# Nanobody design against the methyltransferase RsmD

A leucine in a surface loop, with a glutamate and an asparagine on either side, is the landmark of this site on 16S rRNA (guanine(966)-N(2))-methyltransferase RsmD from an Acholeplasmataceae bacterium. The binder is a nanobody (VHH). All structures and binding outcomes here are predicted by computer, and none is measured.

Target sequence: MKIISGKHRSRIIKYHKSETTRPTSNMVREGVFNMLSDITDFTVLDLFAGSGQYGLEALSRGAKHVYFNDIDRKNVKLIKENIKSLNEELNATVHNLDYEKAINHYENNNLKFDLIFIDPPYFKGIYENVIKLILPRLNETGVIIIEISKTLDLDLSNFNIEILKDRNYGSKRILIITSI

Starting nanobody: DVQLVESGGGLVQAGGSLRLSCAASGFTFSEHKMYWGRQAPGKGREWVSGIGWDGTVTAYASSVKGRFTISRDNAKNTLYLQMNNLKPEDTALYYCVKEVDLDLDNPKDYNPLFYWGQGTQVTVSS

In silico complex, binder last:
Amino acid sequence: MKIISGKHRSRIIKYHKSETTRPTSNMVREGVFNMLSDITDFTVLDLFAGSGQYGLEALSRGAKHVYFNDIDRKNVKLIKENIKSLNEELNATVHNLDYEKAINHYENNNLKFDLIFIDPPYFKGIYENVIKLILPRLNETGVIIIEISKTLDLDLSNFNIEILKDRNYGSKRILIITSI
Amino acid sequence: DVQLVESGGGLVQAGGSLRLSCAASGFTFSEHKMYWGRQAPGKGREWVSGIGWDGTVTAYASSVKGRFTISRDNAKNTLYLQMNNLKPEDTALYYCVKEVDLDLDNPKDYNPLFYWGQGTQVTVSS
Repeated sequence: MKIISGKHRSRIIKYHKSETTRPTSNMVREGVFNMLSDITDFTVLDLFAGSGQYGLEALSRGAKHVYFNDIDRKNVKLIKENIKSLNEELNATVHNLDYEKAINHYENNNLKFDLIFIDPPYFKGIYENVIKLILPRLNETGVIIIEISKTLDLDLSNFNIEILKDRNYGSKRILIITSI
Repeated sequence: DVQLVESGGGLVQAGGSLRLSCAASGFTFSEHKMYWGRQAPGKGREWVSGIGWDGTVTAYASSVKGRFTISRDNAKNTLYLQMNNLKPEDTALYYCVKEVDLDLDNPKDYNPLFYWGQGTQVTVSS
């Protein structure tokens, strides 16, 4: 896995093949970041980080601080190793929580984010529950990036959100949403 | 329990130097980034300096850059702040600060973002 752009461009990051989700391909990750404006000085959340591909790319592109979370202790170890290899320790926070406890922690500490990545392992209702819990943590101009299966039909009609982008990249569908 | 105990403060004339120490216990020190913070009289807490896990990455507030040096000794579980060319505006209570490490082994409904020590007073006279 390689960092695509920014101050860490072409740096190799480690990943764990036993993850329940496939590592994000360079094509999907490049597509996602090409749909974003300049993220310099953003506060970023990578809520289901895996090996940290999205959050590490954000750090390379000038994010001010990235919060990584993953429930799998092996992934957390891997994220920390990747952060250290990039010398980004002071610009990153890593948590090892289930997503509901992670979001509760952000709420209790009044943390809000400019950019949130949501790429969870699939089970019924996961996206709707994550979106419900995370929307209050989004800054007024912030966006949420949702990576889903191309064929998944999400019902977002119950949320006060606007879909800014809806694009396919191979077998993945990327939604960019914001709060209204 | 996390414990952070600062020492090395005192009264010093402007232009002088002090070295602060922080003894850390209750966690694996070498696996955590560490910070110094301070609180001047009548002001809020502010960030002073930070240091990565093995000491190779450091950062400083603009007001202290070039005068203060953060370091750590992971074998002794100790954080340091060398303060040179001290100014009256450096007068403050100085804190050792650790970011909270949240994991499933210590599941609490609420944790603060940072642990702060008791502080050590630095007073710089003109």

Numbering runs sequentially along each chain and follows no antibody scheme. Each mutant is built on, and compared with, the best design so far, called the parent.

## 1. Lys33→Ala

Binder Lys33, in CDR1, hydrogen-bonds to the backbone of target Glu89 and Ala92 and rests against Leu90.

Computed binding goes down sharply, and the mutant has no reliable placement. Alanine can neither reach the target backbone nor donate a side-chain hydrogen bond, so the lysine is probably an anchor.

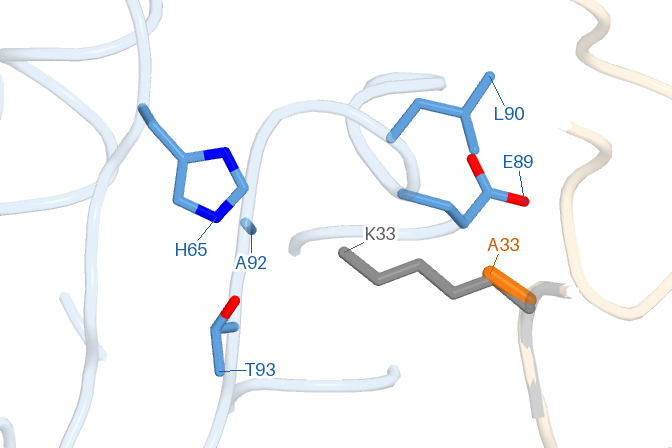
Lys33→Ala is overlaid on the parent's pose near target Glu89, Leu90 and Ala92, with the old side chain gray, the new one orange and target residues blue. Only one of the repeated predictions is pictured each time, with dashes for its possible hydrogen bonds; a bond that most other predictions lack is treated as absent in the text.

## 2. Tyr35→Trp and Asp105→Glu

Binder Tyr35, in CDR1, grazes target Leu90, while Asp105, in CDR3, forms a salt bridge with target Arg73.

The mutant is level with the parent by the score and is not kept. Trp35 lies against Leu90 and Glu105 preserves the bridge. Binder Asp103 also pairs with Arg73, but Leu113 leaves target His105. The gains and the loss may cancel.

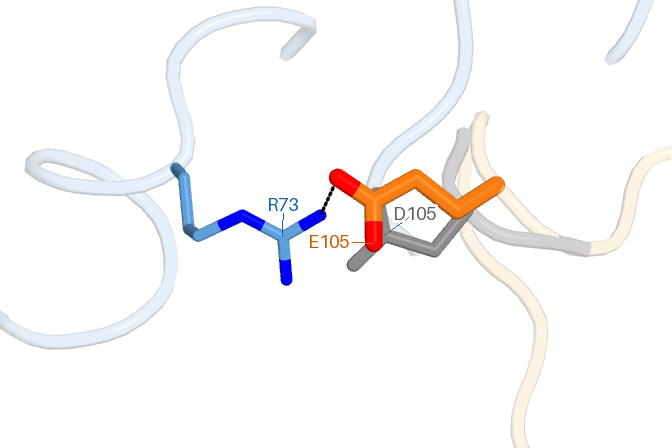
Asp105→Glu is shown with target Arg73.

## 3. Asp101→Arg and Asp105→Tyr

Both swaps are in CDR3, where Asp101 has no lasting target contact and Asp105 pairs with target Arg73.

The mutant underperforms badly in silico, with no dependable pose. Removing two acids and adding a base plausibly suits the target's Arg73 and Lys80 poorly, though the swaps cannot be judged separately.

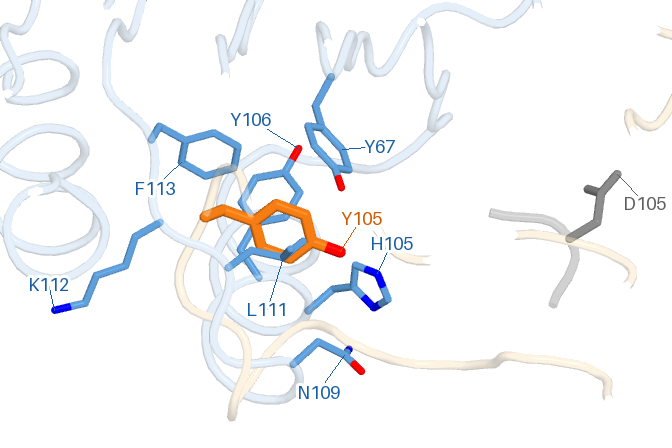
Asp105→Tyr is overlaid on the parent's pose, with target Tyr67, His105, Asn109 and Leu111 among the residues drawn.

## 4. Lys33→Arg and Leu104→Tyr

Binder Lys33 grips the target backbone around Leu90. Leu104, in CDR3, touches target Leu97 and makes a main-chain hydrogen bond with Asn96.

The pair is computed to be strongly unfavorable, and its position on the target is uncertain. Arginine keeps the charge, but its broad tip may not fit where lysine's amine does. This mutant alone cannot exclude the tyrosine as the cause.

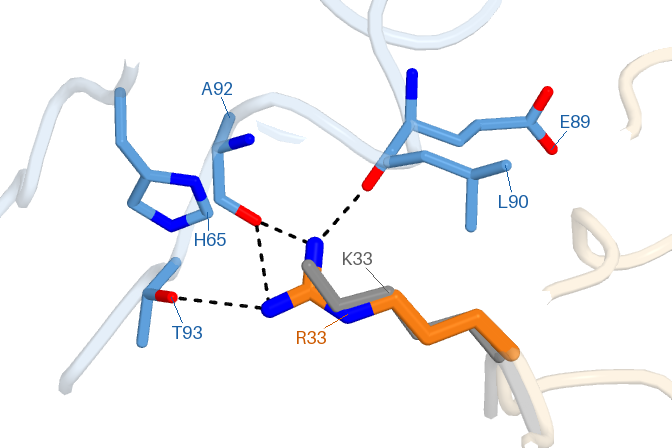
Lys33→Arg is shown with target Glu89, Leu90 and Ala92.

## 5. Val57→Arg

Binder Val57, in CDR2, sits against target Asn87 and Leu90.

The mutant is far inferior by the score and finds no trustworthy pose. A long, charged side chain is probably a poor substitute for compact nonpolar packing beside the leucine.

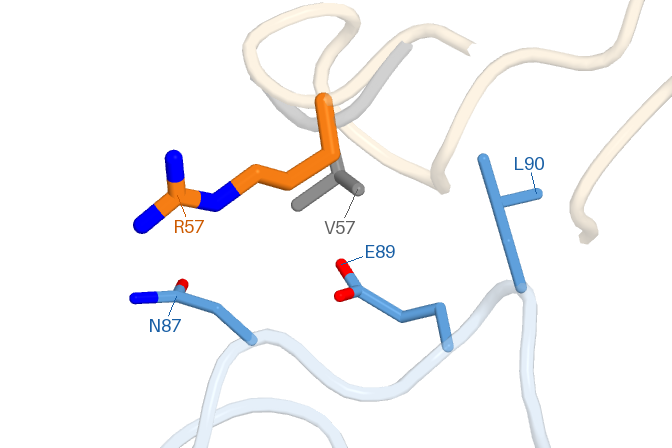
Val57→Arg is shown with target Asn87, Glu89 and Leu90.

## 6. Asp54→Glu and Val57→Arg

Binder Asp54, in CDR2, bridges to target Lys84 but also lies near the like-charged Glu89. Val57 contacts target Asn87 and Leu90.

Computed binding again falls steeply, leaving the pose unresolved. Arg57 is enough to do this alone, so the result shows only that the longer acid does not rescue it.

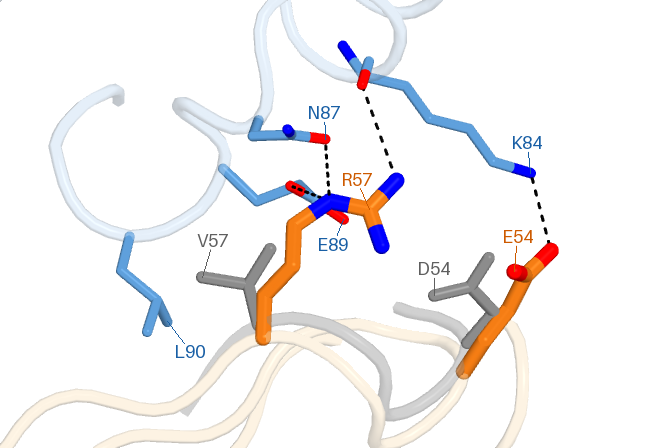
Val57→Arg and Asp54→Glu are shown with target Lys84, Asn87, Glu89 and Leu90.

## 7. Glu99→Asp and Asp109→Ser

In CDR3, Glu99 hydrogen-bonds to target Thr93, and Asp109 brushes target Asn104 and Asn108.

This mutant underperforms the parent in silico. Neither new residue holds a target contact, although binder Tyr35 settles onto Leu90. Aspartate may be too short to reach Thr93, but the serine could also contribute.

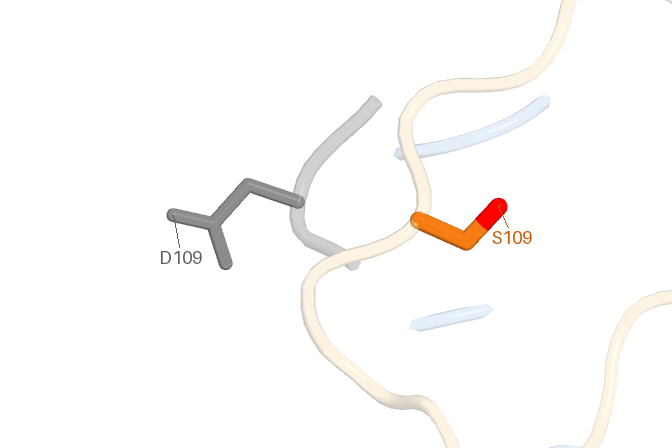
Asp109→Ser is shown with the parent overlaid on the new pose and no target residue near enough to draw.

## 8. Ile51→Met and Thr58→Val

These two CDR2 residues make only glancing contact with target Leu90.

The swaps are computed to be highly unfavorable, and no clear pose emerges. Such light contacts do not explain the loss, which might come from a change in the shape of CDR2.

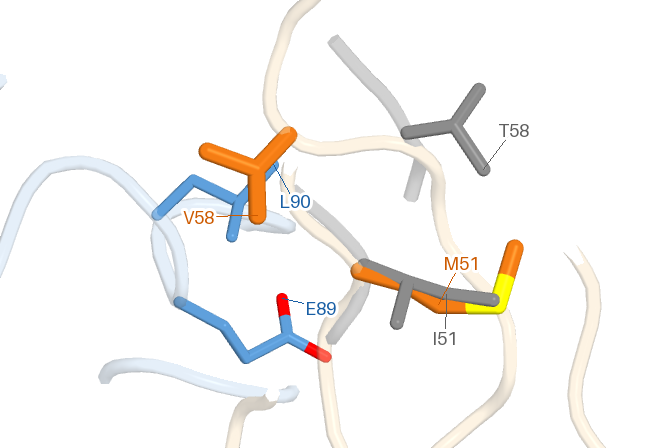
Thr58→Val and Ile51→Met are overlaid on the parent's pose beside target Glu89 and Leu90.

## 9. Gly50→Trp and Asp103→Tyr

Binder Gly50, in CDR2, just reaches target Leu90. Asp103, in CDR3, rests on target Asn96.

Computed binding goes down heavily, with no credible placement. A large ring in place of glycine could crowd Leu90 or the binder's own residues, but this pair does not isolate either swap.

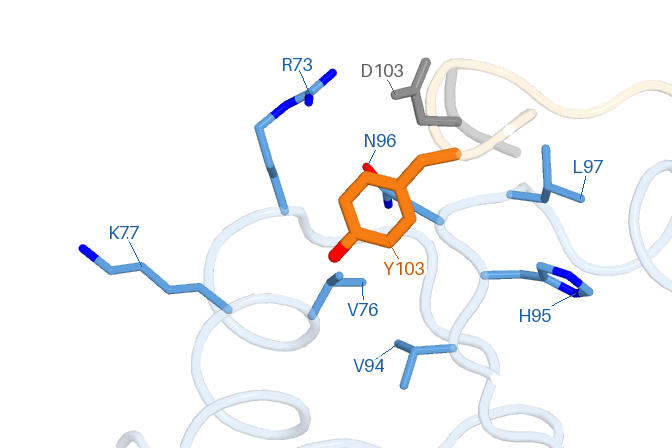
Asp103→Tyr is overlaid on the parent's pose near target Arg73, Val76, Asn96 and Leu97.

## 10. Gly50→Tyr and Ile51→Val

Both binder residues lie in CDR2, at the fringe of target Leu90.

By the score the mutant is much inferior, and its pose is uncertain. A ring at position 50 has now accompanied a large loss twice, which suggests little room there, though each had a companion swap.

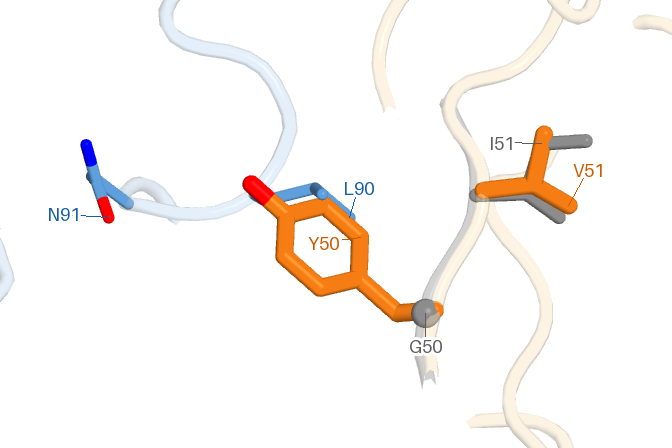
Gly50→Tyr and Ile51→Val are overlaid on the parent's pose beside target Leu90 and Asn91.

## 11. Ala59→Val and Asp105→Tyr

Binder Ala59, in CDR2, lightly touches target Leu90, and Asp105 pairs with target Arg73.

The mutant underperforms by a wide margin in silico and cannot be placed reliably. Both Tyr105 mutants fare poorly whereas the Glu105 mutant holds level, pointing to a need for the salt bridge. Valine's share is unknown.

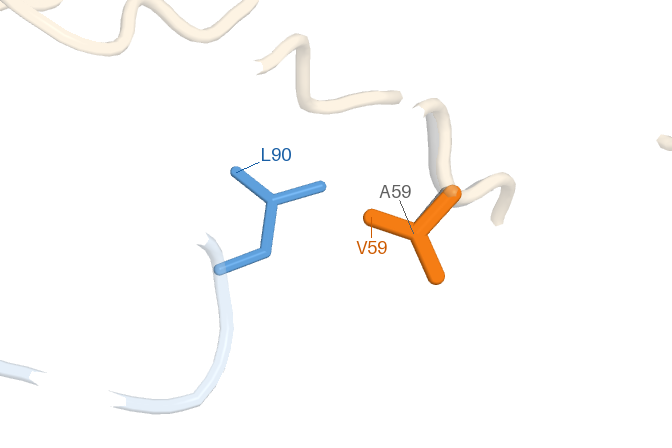
Ala59→Val is shown with target Leu90.

## 12. Trp53→Gln and Val100→Leu

Binder Trp53, in CDR2, spreads over target Lys80, Ile83, Lys84 and Glu89. Val100, in CDR3, skims target His95.

Computed binding drops a long way, and no convincing pose remains. Glutamine cannot cover those side chains as a broad indole does, which is the likelier cause, although Leu100 is not tested alone.

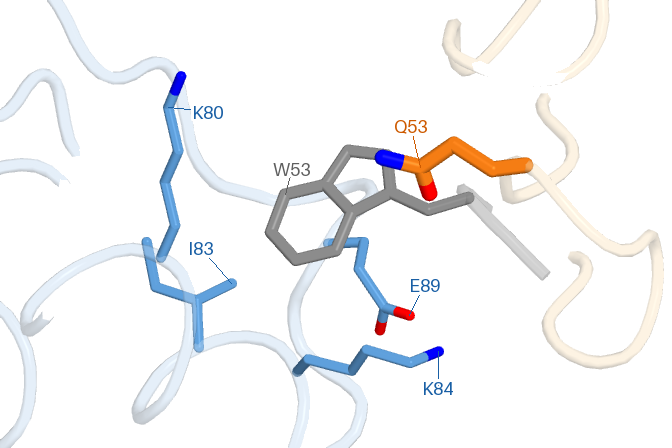
Trp53→Gln is shown with target Lys80, Ile83, Lys84 and Glu89.

## 13. Leu113→Tyr

Binder Leu113, in CDR3, nestles against target His105, Asn109 and Leu111.

The swap is computed to be unfavorable. Tyrosine retains only the His105 contact, and binder Glu99 loses its hydrogen bond to target Thr93. The rigid ring probably fits this corner poorly and shifts the loop.

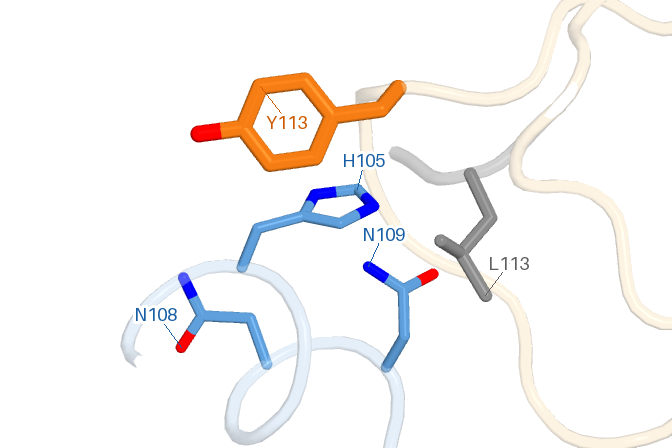
Leu113→Tyr is shown with target His105, Asn108 and Asn109, the parent overlaid on the new pose.

## 14. Thr58→Arg and Leu104→Tyr

Binder Thr58 grazes target Leu90, while Leu104 touches target Leu97 and bonds to Asn96 through its main chain.

Computed binding is essentially unchanged, so the parent stays. Arg58 remains peripheral, and Tyr104 keeps the main-chain bond but gives up Leu97. Since Tyr104 is tolerated here, Arg33 becomes the likelier cause of the loss in mutant 4.

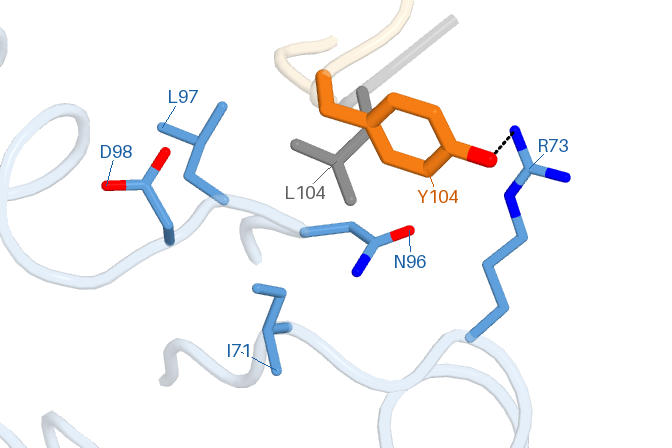
Leu104→Tyr is shown with target Ile71, Arg73, Asn96, Leu97 and Asp98.

## 15. Val57→Ser

Binder Val57 lies against target Asn87 and Leu90.

The mutant is greatly inferior by the score, with no settled pose. Small, polar serine fares as poorly as large, charged arginine, so the position seems to need valine's nonpolar bulk.

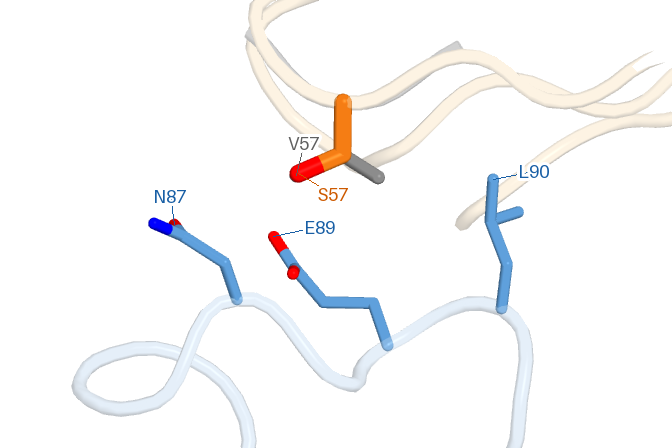
Val57→Ser is shown with target Asn87, Glu89 and Leu90.

## 16. Asp103→Tyr

Binder Asp103 contacts only target Asn96.

Computed binding goes up, and this mutant becomes the parent. Tyr103 lies against target Arg73 and Asn96 and hydrogen-bonds to Lys80. Binder Leu104 gains target Ile71 and Asp98, while Leu113 loses His105. A ring with a polar tip appears well suited to these long, basic side chains. The result also implicates Trp50 in the loss in mutant 9.

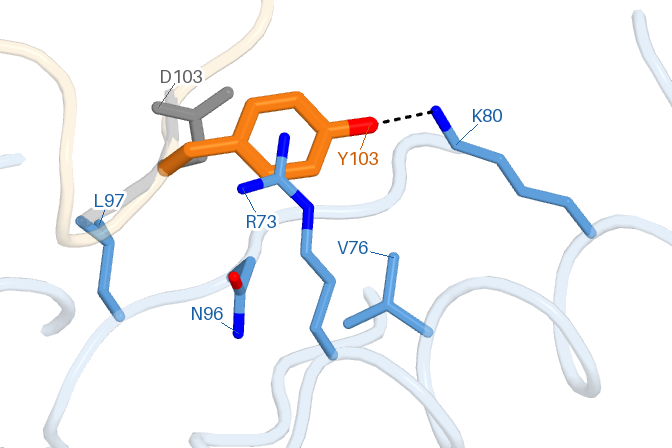
Asp103→Tyr is shown with target Arg73, Val76, Lys80, Asn96 and Leu97.

## 17. Pro112→Gln and Leu113→Gln

In CDR3, Pro112 brushes target His105 and Asn109, and Leu113 now rests on target Asn109 and Leu111.

The mutant outperforms its parent in silico, and both swaps carry forward. Gln112 stays peripheral, while Gln113 keeps Leu111 and hydrogen-bonds to target Tyr67. Binder Tyr110 newly meets target Leu97 and Lys101, and its backbone bonds to His105. Losing the proline may let the loop settle, and flexible glutamine may suit this partly polar corner, but the credit cannot be divided.

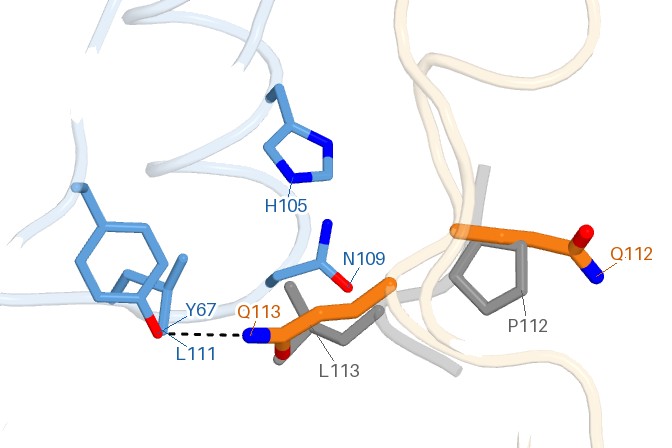
Leu113→Gln and Pro112→Gln are shown with target Tyr67, His105, Asn109 and Leu111.

## 18. His32→Asp and Ala59→Asn

Binder His32, in CDR1, has no persistent target contact, and Ala59 only skims target Leu90.

The pair is computed to be favorable and is kept. Asn59 packs against Leu90, binder Glu31 makes a backbone hydrogen bond to target Lys84, and Lys33 engages Glu89 more fully. Binder Asp54 loses both its Lys84 bridge and its proximity to Glu89. Asp32 itself sits near that like-charged Glu89, so its own contact does not explain the gain. A closer overall fit around the target loop may be responsible.

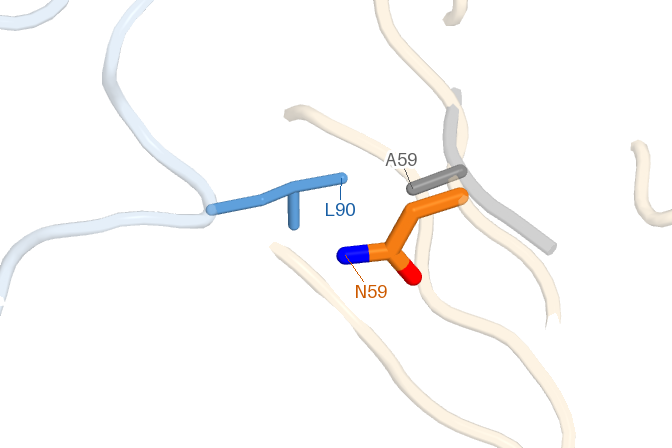
Ala59→Asn is shown with target Leu90.

## The final design

Mutant 18 is the best overall, combining His32→Asp, Ala59→Asn, Asp103→Tyr, Pro112→Gln and Leu113→Gln. Its predicted binding far exceeds that of the start, and its modelled interface is confident. In this model, binder Asp101 forms a salt bridge with target Lys80, and Gln113 rests on target Asn109 and Leu111 without the Tyr67 bond.

Final nanobody: DVQLVESGGGLVQAGGSLRLSCAASGFTFSEDKMYWGRQAPGKGREWVSGIGWDGTVTNYASSVKGRFTISRDNAKNTLYLQMNNLKPEDTALYYCVKEVDLYLDNPKDYNQQFYWGQGTQVTVSS

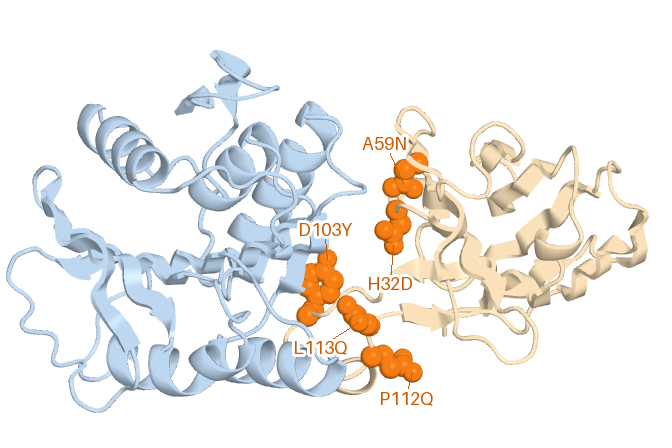
The final complex is shown with the target pale blue, the binder pale orange and side chains that differ from the start as orange spheres.

## What this target wants from a binder

Around target Glu89 and Leu90, the predictions favor binder Lys33 as a donor to the backbone and compact, nonpolar Val57 against the leucine. Single swaps support both. Paired swaps suggest keeping a broad aromatic at 53 and glycine at 50, and they favor Asp32 together with Asn59.

Along the target's Thr93–Asn96 strand, the favored CDR3 reaches Thr93 with Glu99 and bonds to Asn96 through the main chain at 102 and 104. Target Arg73 and Lys80 are best matched by a tyrosine at binder position 103, the one gain traced to a single swap, with acids at 101 and 105. Glutamines at binder 112 and 113 are favored as a pair.

The predictions disfavor alanine at binder 33, arginine or serine at 57, and tyrosine at 113. With less certainty, they also argue against arginine at 33, rings at 50, a shorter acid at 99 and loss of the charge at 105.